# Changing a nanobody's side chains against a Bacillaceae flagellar protein

The target was a flagellar protein from Bacillaceae, or possibly one domain of it.

Target sequence: MCVWEQFLTVTKELKHTVEQPVTDQNRAGIIADIQKLLAKRDDLLPHLPQPSRSEQELVRAVGNHDLVINQKMEFLFEGLKRDMRNMKKQKKSKQSYTNPYQSISGYDGMYLDHKK

Starting nanobody, numbered sequentially along the chain: QWQLVESGGGLVQAGGSLRLSCTASGRNSDLNNMGWYRQTAGNEREWVAFIRSGGKTKYADSVKGRFTISRDNAKNTVYLQMNSLKPEDTAVYYCARLAFDFGSGEIRFYWGQGTPVTVSS

The predicted pose of the binder on its target:
């Protein structure tokens, strides 16, 4: 399997994972899956070759999936930030709050050049 | 229109250090998804170091702990600090940028011309 096909496969899995509704029961599993898939993409990224003509559709599919992934990740993190702020306002105690998404909070997606 | 120019290569004794620079020219350039690669005669280019748009860095196992990639967005320059150089680090070093245009589906690699590094024993 060529590097672009591997990248598309991981990207499709990531899209599927971020599209799942998050519940208290599946949250940890979803976070772990996102972390693993982001790490796989990070490992592949520097090895991507110049795509051949036959690979152009694979590249477009990666891009289309990545747009959806970025949107879903953005919603996930903004919802978490809001929940953390609300929990701190409700709790005046000394108890600390641990961010369950901290292991994946460094996600920056595949944002490349903006062309205008 | 987008061009990368490497500099800083040369001859150095084993154990020495060099700092490579890669200056980007062109419009709308954040130094996103930039990397250093190297090539010896008869071999494929080998990835060395990579820096993403958010600043996260990654390194090939063979250089981890000895090489550091960094960037200065104000100067449009990516650096590779190479310490504790070994004869096996001898290669032509290339700066590269991976640019995705998801609107058009185009992917472009931008490569510099290469800067040779020779590490003598």
């Amino acid at each position: 399997m060529c590097v672009w096909e591997q990248f598309l496969t991981v990207t499709k899995e990531l899209k599927h994972t971020v599209e799942q509704p998050v519940t208290d029961q599946n949250r940890a599993g979803i976070i772990a899956d996102i972390q693993k898939l982001l790490a796989k993409r990070d490992d592949l990224l520097p090895h991507l070759p110049q795509p051949s003509r036959s690979e152009q559709e694979l590249v477009r599919a990666v891009g289309n999936h990545d747009l959806v992934i970025n949107q879903k990740m953005e919603f996930l993190f903004e919802g978490l930030k809001r929940d953390m702020r609300n929990m701190k306002k409700q709790k005046k105690s000394k108890q600390s709050y641990t961010n369950p998404y901290q292991s994946i909070s460094g996600y920056d997606g595949m944002y490349l050049d903006h062309k205008k | 229109q987008w061009q990368l120019v490497e500099s800083g290569g040369g001859l150095v004794q084993a154990g020495g250090s060099l700092r490579l620079s890669c200056t980007a020219s062109g419009r709308n350039s954040d130094l996103n998804n930039m990397g250093w690669y190297r090539q010896t005669a008869g071999n494929e280019r080998e990835w060395v170091a990579f820096i993403r748009s958010g600043g996260k860095t990654k390194y090939a196992d063979s250089v981890k702990g000895r090489f550091t990639i960094s960037r200065d967005n104000a100067k449009n320059t990516v650096y590779l600090q190479m310490n504790s150089l070994k004869p096996e680090d001898t290669a032509v070093y290339y700066c590269a940028r991976l640019a995705f245009d998801f609107g058009s589906g185009e992917i472009r690699f931008y490569w510099g011309q290469g800067t040779p590094v020779t590490v003598s024993s």

All structures and outcomes here were computed rather than measured, so the effects are plausible but unconfirmed predictions.

## Variant 1: N28Y, D101Q, R108H

Together, N28Y, D101Q and R108H were predicted to be neutral. In CDR3, His108 removed a positive charge near target Lys115, but Gln101 only grazed that lysine, against which Asp101 had packed. These effects may have cancelled, and Tyr28 found no lasting partner. The starting design remained the current lead.

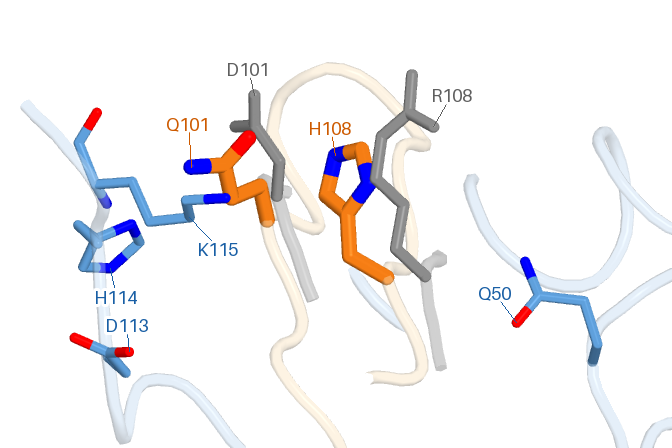
D101Q and R108H near target Gln50 and Asp113 to Lys115, with old side chains gray, new ones orange and target residues blue. Here and below, any dashes link polar atoms that lie close in one sampled model; the text counts only contacts that most of the models share.

## Variant 2: G54N, I107V, F109W

Predicted affinity was higher with G54N, I107V and F109W. Asn54 in CDR2 hydrogen-bonded to the backbone of target Gly106, replacing glycine's bond to target Asp108. Where Phe109 had only packed, Trp109 bonded to the backbone of target Leu48 and, through its own backbone, to target Gln50. Val107 stayed against target Val59 and added a backbone bond to target Gln56. The extra hydrogen bonding probably helped, and all three changes were carried forward.

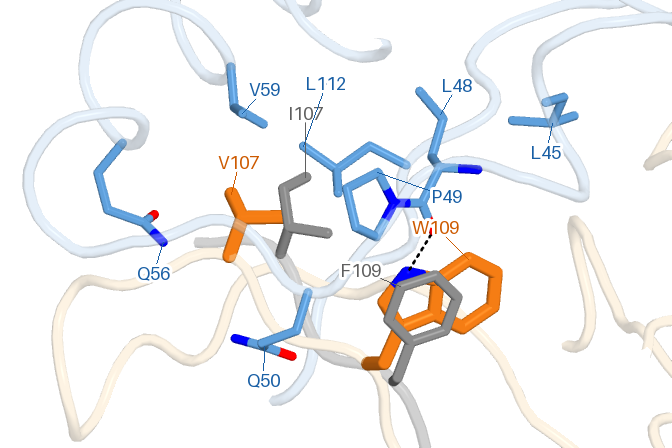
F109W and I107V beside target Leu48, Gln50, Gln56 and Val59.

## Variant 3: R52G, N54D, R97K

R52G, N54D and R97K made predicted binding far weaker, and the nanobody could not be placed reliably. In the current lead, Arg52 and Arg97 formed salt bridges with target Asp108 and Asp113, respectively. Removing Arg52 while putting an acid beside target Asp108 may have turned attraction into repulsion.

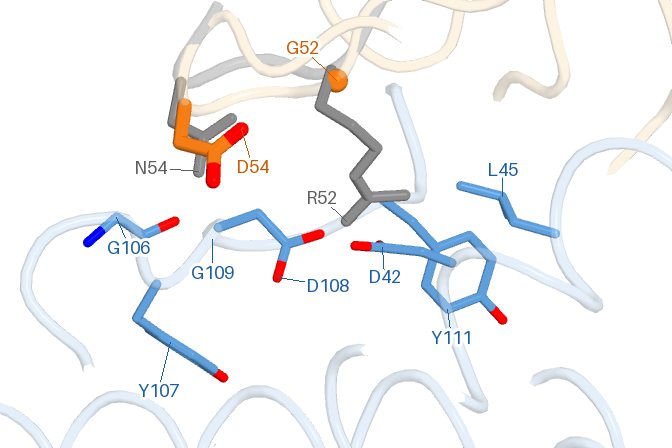
R52G and N54D laid onto the earlier design's pose, near target Asp42, Asp108 and Tyr111.

## Variant 4: K58Y, R97H, V107H

The variant with K58Y, R97H and V107H greatly underperformed in silico. No dependable pose emerged, so its contacts were uncertain. Lys58 and Arg97 had paired with target Asp43 and Asp113, salt bridges that tyrosine and a mostly uncharged histidine would be unlikely to replace.

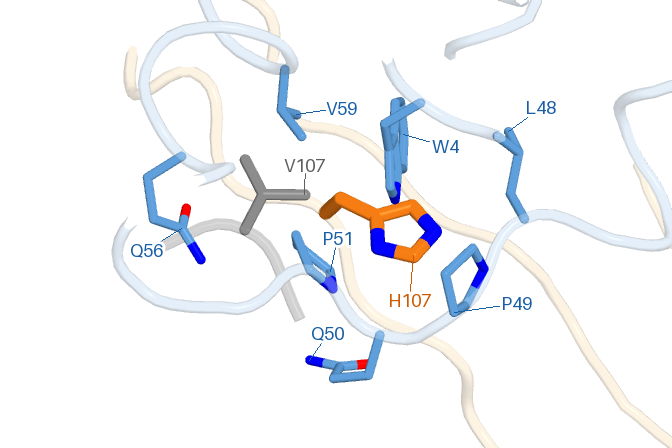
V107H among target Trp4, Gln50, Gln56 and Val59.

## Variant 5: F50Y, V107Y

F50Y and V107Y left predicted affinity about the same and were not kept. Tyr50 rested on target Leu45 as phenylalanine had. Tyr107 retained valine's contacts and added hydrogen bonds to target Gln50 and Asp113. New bonds need not bring a gain, since polar groups must give up water to form them.

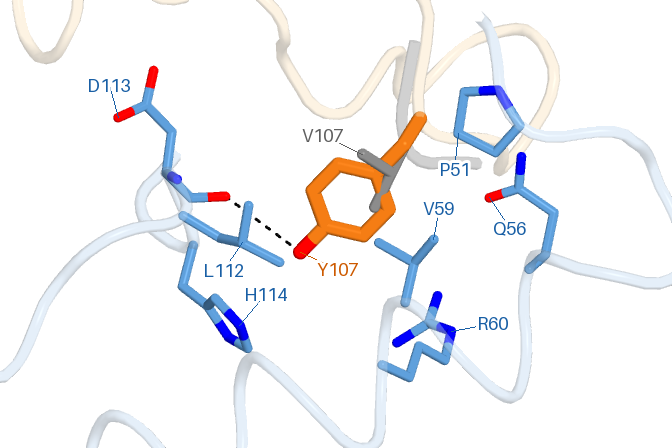
V107Y near target Gln56, Val59 and Asp113.

## Variant 6: N33H, K58S, S104R

With N33H, K58S and S104R, predicted binding was much stronger. The changed residues' own contacts did not explain this. His33 gave up asparagine's bonds to the backbone of target Met110 and Tyr111, Ser58 lost the salt bridge to target Asp43, and Arg104 only brushed target Gln56 and Arg60.

However, the nanobody shifted, bringing Phe100 onto target Leu45 and Leu48, and Phe102 onto target Val59. Burying these hydrophobic surfaces plausibly outweighed the losses. This variant became the current lead.

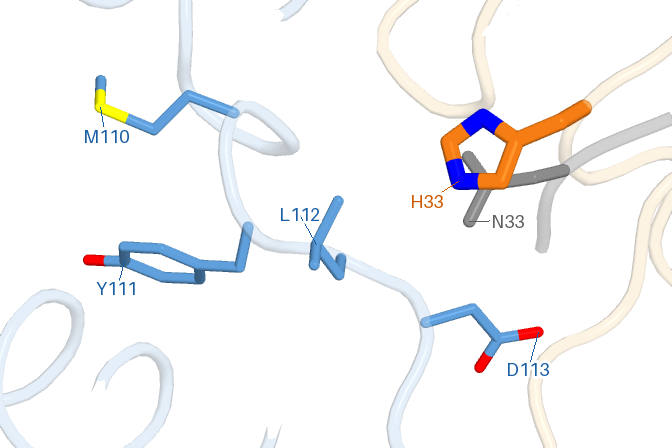
N33H beside target Met110 to Asp113.

## Variant 7: H33Y, R52K, W109V

The combination of H33Y, R52K and W109V was predicted to be strongly deleterious, and gave no trustworthy pose. Trp109 had covered target Pro46 and bonded to the backbone of target Leu48. Valine lacks both the broad ring and its hydrogen-bond donor, although the other changes may also have contributed.

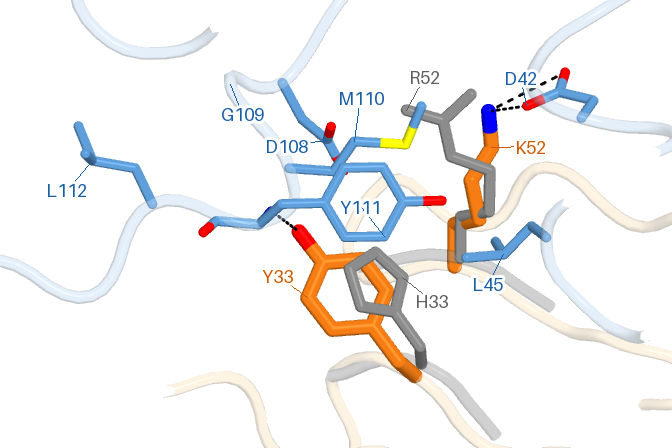
R52K and H33Y near target Asp42, Leu45 and Met110.

## Variant 8: R52T, E106D

The variant carrying R52T and E106D outperformed the current lead in silico and replaced it. Thr52 still lay against target Asp42, though without arginine's salt bridge. Asp106 hydrogen-bonded to target Gln50, whereas Glu106 had made only glancing contacts. The shorter acid may have held its carboxylate in a more useful place, but neither change was tested alone.

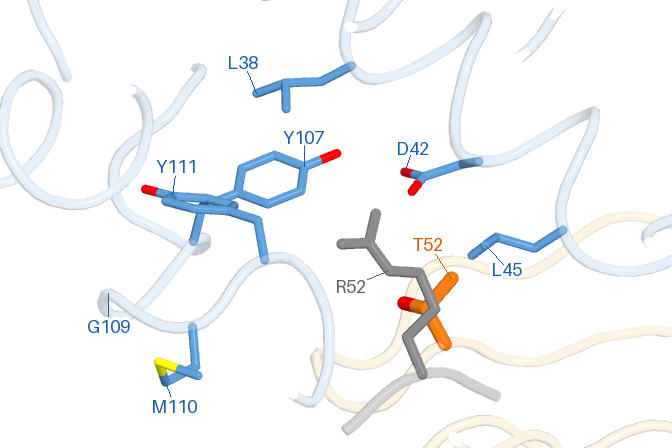
R52T beside target Asp42, Leu45 and Tyr111.

## Variant 9: K56R, F100L, G103S

Predicted binding hardly moved with K56R, F100L and G103S, which were set aside. Leu100 lost most of phenylalanine's packing on target Trp4, Leu45, Leu48 and Leu112. In a shifted pose, Phe102 reached target Trp4 and Phe7, perhaps compensating. Arg56 moved its salt bridge from target Asp42 to Asp43, and Ser103 made no stable contact.

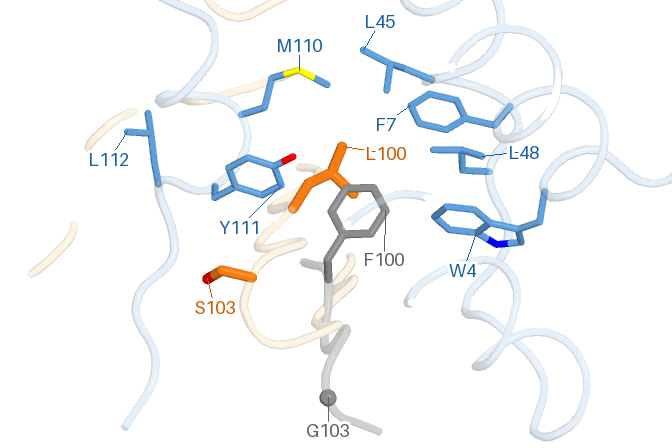
F100L and G103S with target Trp4, Phe7, Leu45 and Leu48.

## Variant 10: H33N, R104L, D106E

Predicted affinity was far lower after H33N, R104L and D106E. His33 packed against target Leu45 in the current lead, but Asn33 scarcely reached it, and binder Leu98 lost its hold there too. Glu106 lacked the bond to target Gln50, while Leu104 found no partner. Lost packing and hydrogen bonding probably both mattered.

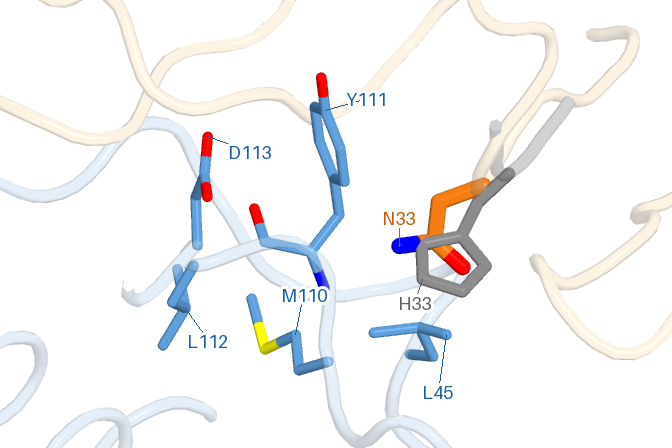
H33N near target Leu45, Met110 and Tyr111.

## Variant 11: N54G, G103D

N54G and G103D were predicted to be highly deleterious as a pair. Gly54 exchanged asparagine's bond to target Gly106 for a backbone bond to target Asp108, and Asp103 made no lasting contact. The pose moved, taking Leu98 off target Leu45. Asn54 may have helped hold the nanobody in position.

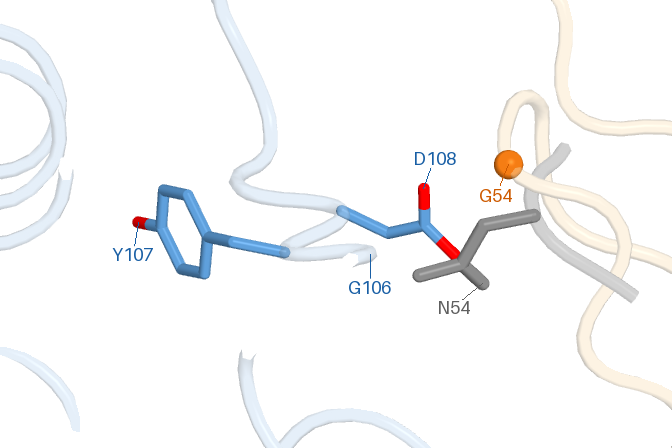
N54G beside target Gly106, Tyr107 and Asp108.

## Variant 12: F50W, S53L, V107L

F50W, S53L and V107L gave much weaker predicted binding, with no reliable placement. Phe50 had sat against target Leu45 and Pro46, and Val107 against target Trp4 and Gln50. All three replacements were larger, so crowding was a possible cause.

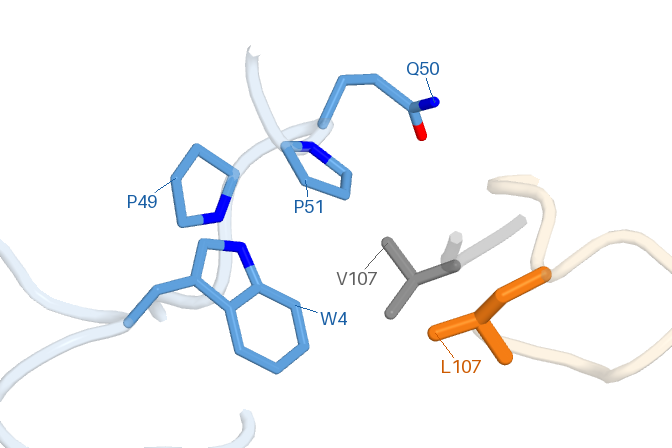
V107L laid onto the earlier design's pose, near target Trp4 and Pro49 to Pro51.

## Variant 13: N54D, R97G, F100A

With N54D, R97G and F100A, the nanobody underperformed in silico. Ala100 seemed too small for the hydrophobic patch around target Leu45 and Leu48. Phe102 again moved to target Trp4 and Phe7, this time leaving target Val59 and Gly63. Asp54 also lost the bond to target Gly106, while Gly97 gave up only a faint contact.

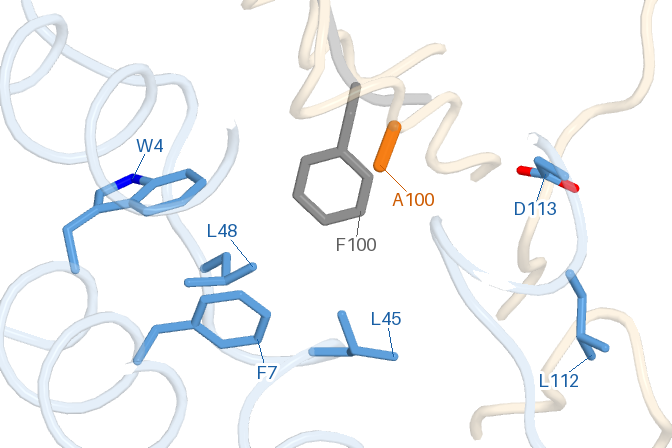
F100A among target Trp4, Leu45, Leu48 and Leu112.

## Variant 14: N32D, K56R

N32D with K56R was predicted to be neutral, leaving the current lead in place. Asp32 replaced a hydrogen bond to target Asp113 with a nearby like charge. Arg56 traded a salt bridge with target Asp42 for one with Asp43 and packed against target Ala39 and Asp42. Either the effects balanced or neither mattered much.

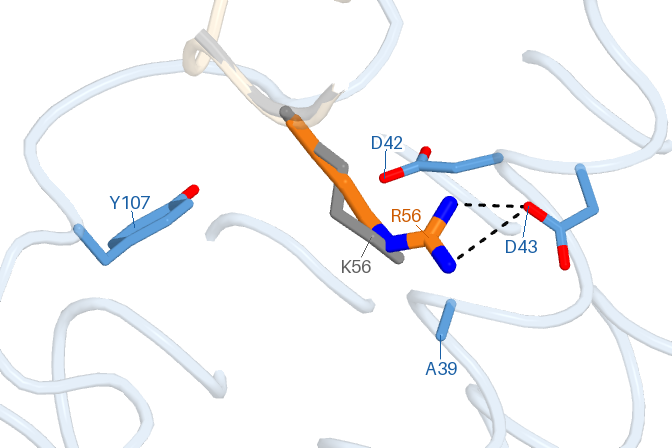
K56R beside target Ala39, Asp42 and Asp43.

## Variant 15: G103D, R108E

Predicted affinity was essentially unchanged by G103D and R108E, and neither was retained. Asp103 made a backbone hydrogen bond to target Arg60, while Glu108, like arginine, only skimmed target Gln50. The tolerance of G103D here suggested that N54G was the costlier change in variant 11.

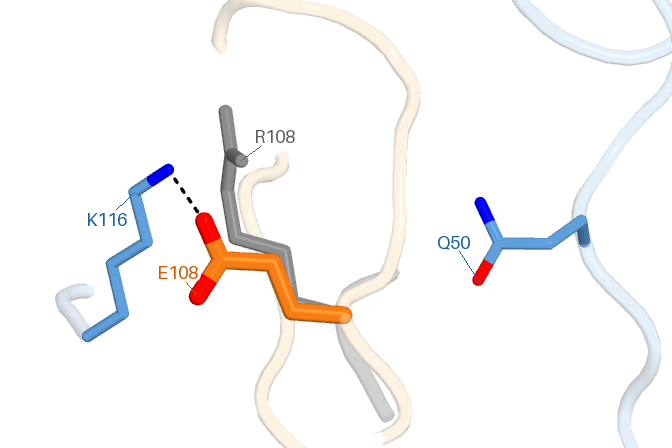
R108E with target Gln50 and Lys116.

## Variant 16: N54F, S58L, D106L

N54F, S58L and D106L lowered predicted affinity. Phe54 lay along target Gly106 to Asp108, and Leu58 against target Asp43 and Pro46. This added packing apparently could not repay the lost hydrogen bonds to target Gly106 and Gln50, or the departure of Phe102 from target Val59.

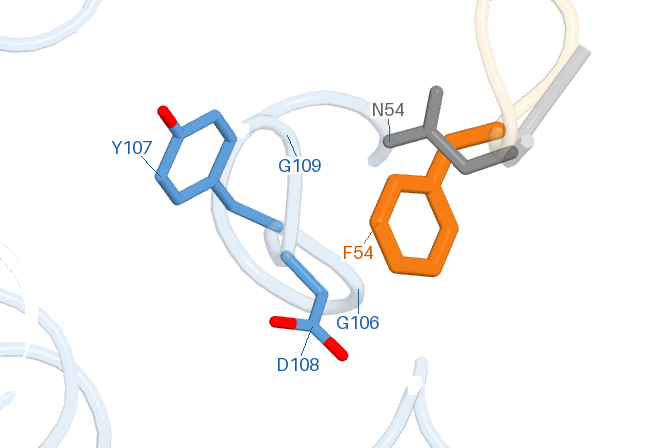
N54F beside target Gly106 to Gly109.

## Variant 17: N54V, A99G, F102W

Predicted binding was far weaker with N54V, A99G and F102W. Trp102 kept phenylalanine's contacts with target Val59, Val62 and Gly63, but lost target Leu112 and His114. Val54 lacked the bond to target Gly106, and Gly99 may have loosened CDR3. As the pose shifted, Phe100 also left target Trp4.

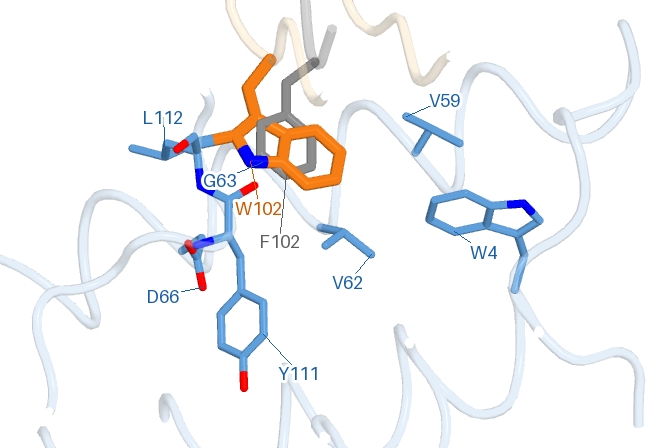
F102W near target Val59, Val62, Gly63 and Leu112.

## Variant 18: F102Y, D106E, R108T

The variant combining F102Y, D106E and R108T underperformed by a wide margin in silico. Tyr102 gained a hydrogen bond to target Asp66, but Glu106 lost the one to target Gln50, and Phe100 came off target Leu112. Thr108 stayed peripheral. D106E was a plausible contributor, as in variant 10, though it was never isolated.

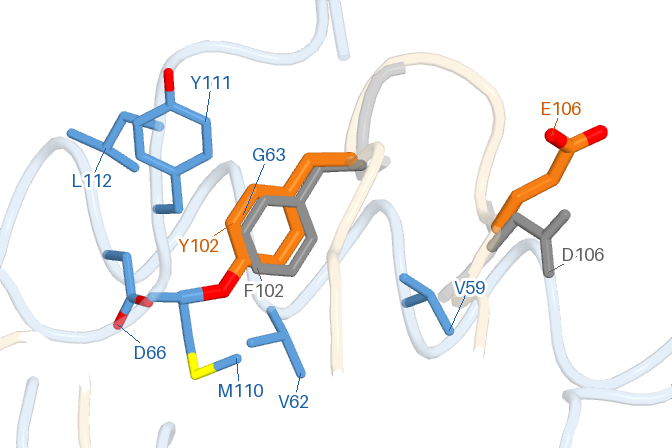
F102Y and D106E with target Val59, Val62, Asp66 and Leu112.

## The final design

Variant 8 was the best overall, with far higher predicted affinity than the start and a confidently modelled interface. It carried N33H, R52T, G54N, K58S, S104R, E106D, I107V and F109W.

Final sequence: QWQLVESGGGLVQAGGSLRLSCTASGRNSDLNHMGWYRQTAGNEREWVAFITSNGKTSYADSVKGRFTISRDNAKNTVYLQMNSLKPEDTAVYYCARLAFDFGRGDVRWYWGQGTPVTVSS

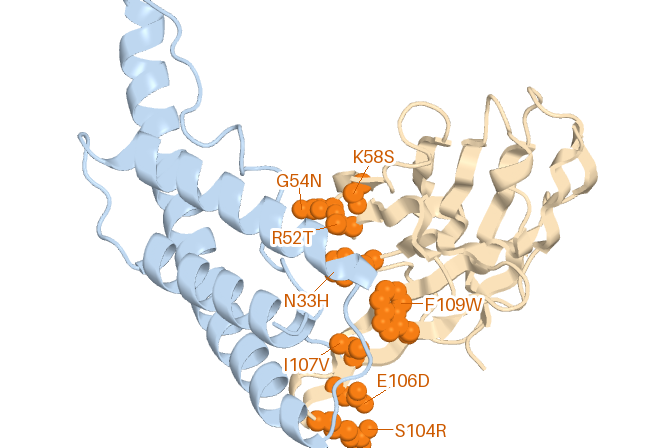
The final complex, with the target pale blue, the binder pale orange and side chains that differ from the start as orange spheres.

## What this target wants from a binder

The predictions favored a hydrophobic centre, with Phe100 on target Trp4, Leu45, Leu48 and Leu112, and Phe102 reaching from target Val59 and Val62 to Leu112. Binder His33, Trp47, Phe50, Leu98 and Trp109 supplied rings and nonpolar surface around target Leu45 and Pro46, while Val107 covered target Trp4.

Around that centre, they favored short polar side chains: Asn54 for the backbone of target Gly106, Asp106 for target Gln50, and Thr52 against target Asp42. Tyr37 and Trp109 bonded to the target's backbone, and either lysine or arginine at binder position 56 suited the target's Asp42 and Asp43 patch.

Predicted affinity fell in every variant that replaced the binder's Asn54, Arg97, Phe102, Asp106 or Trp109. It also fell in those that cut Phe100 to alanine or enlarged positions 50, 53 and 107 together. These were the changes the predictions argued against, although each came with others and its individual cost remained uncertain.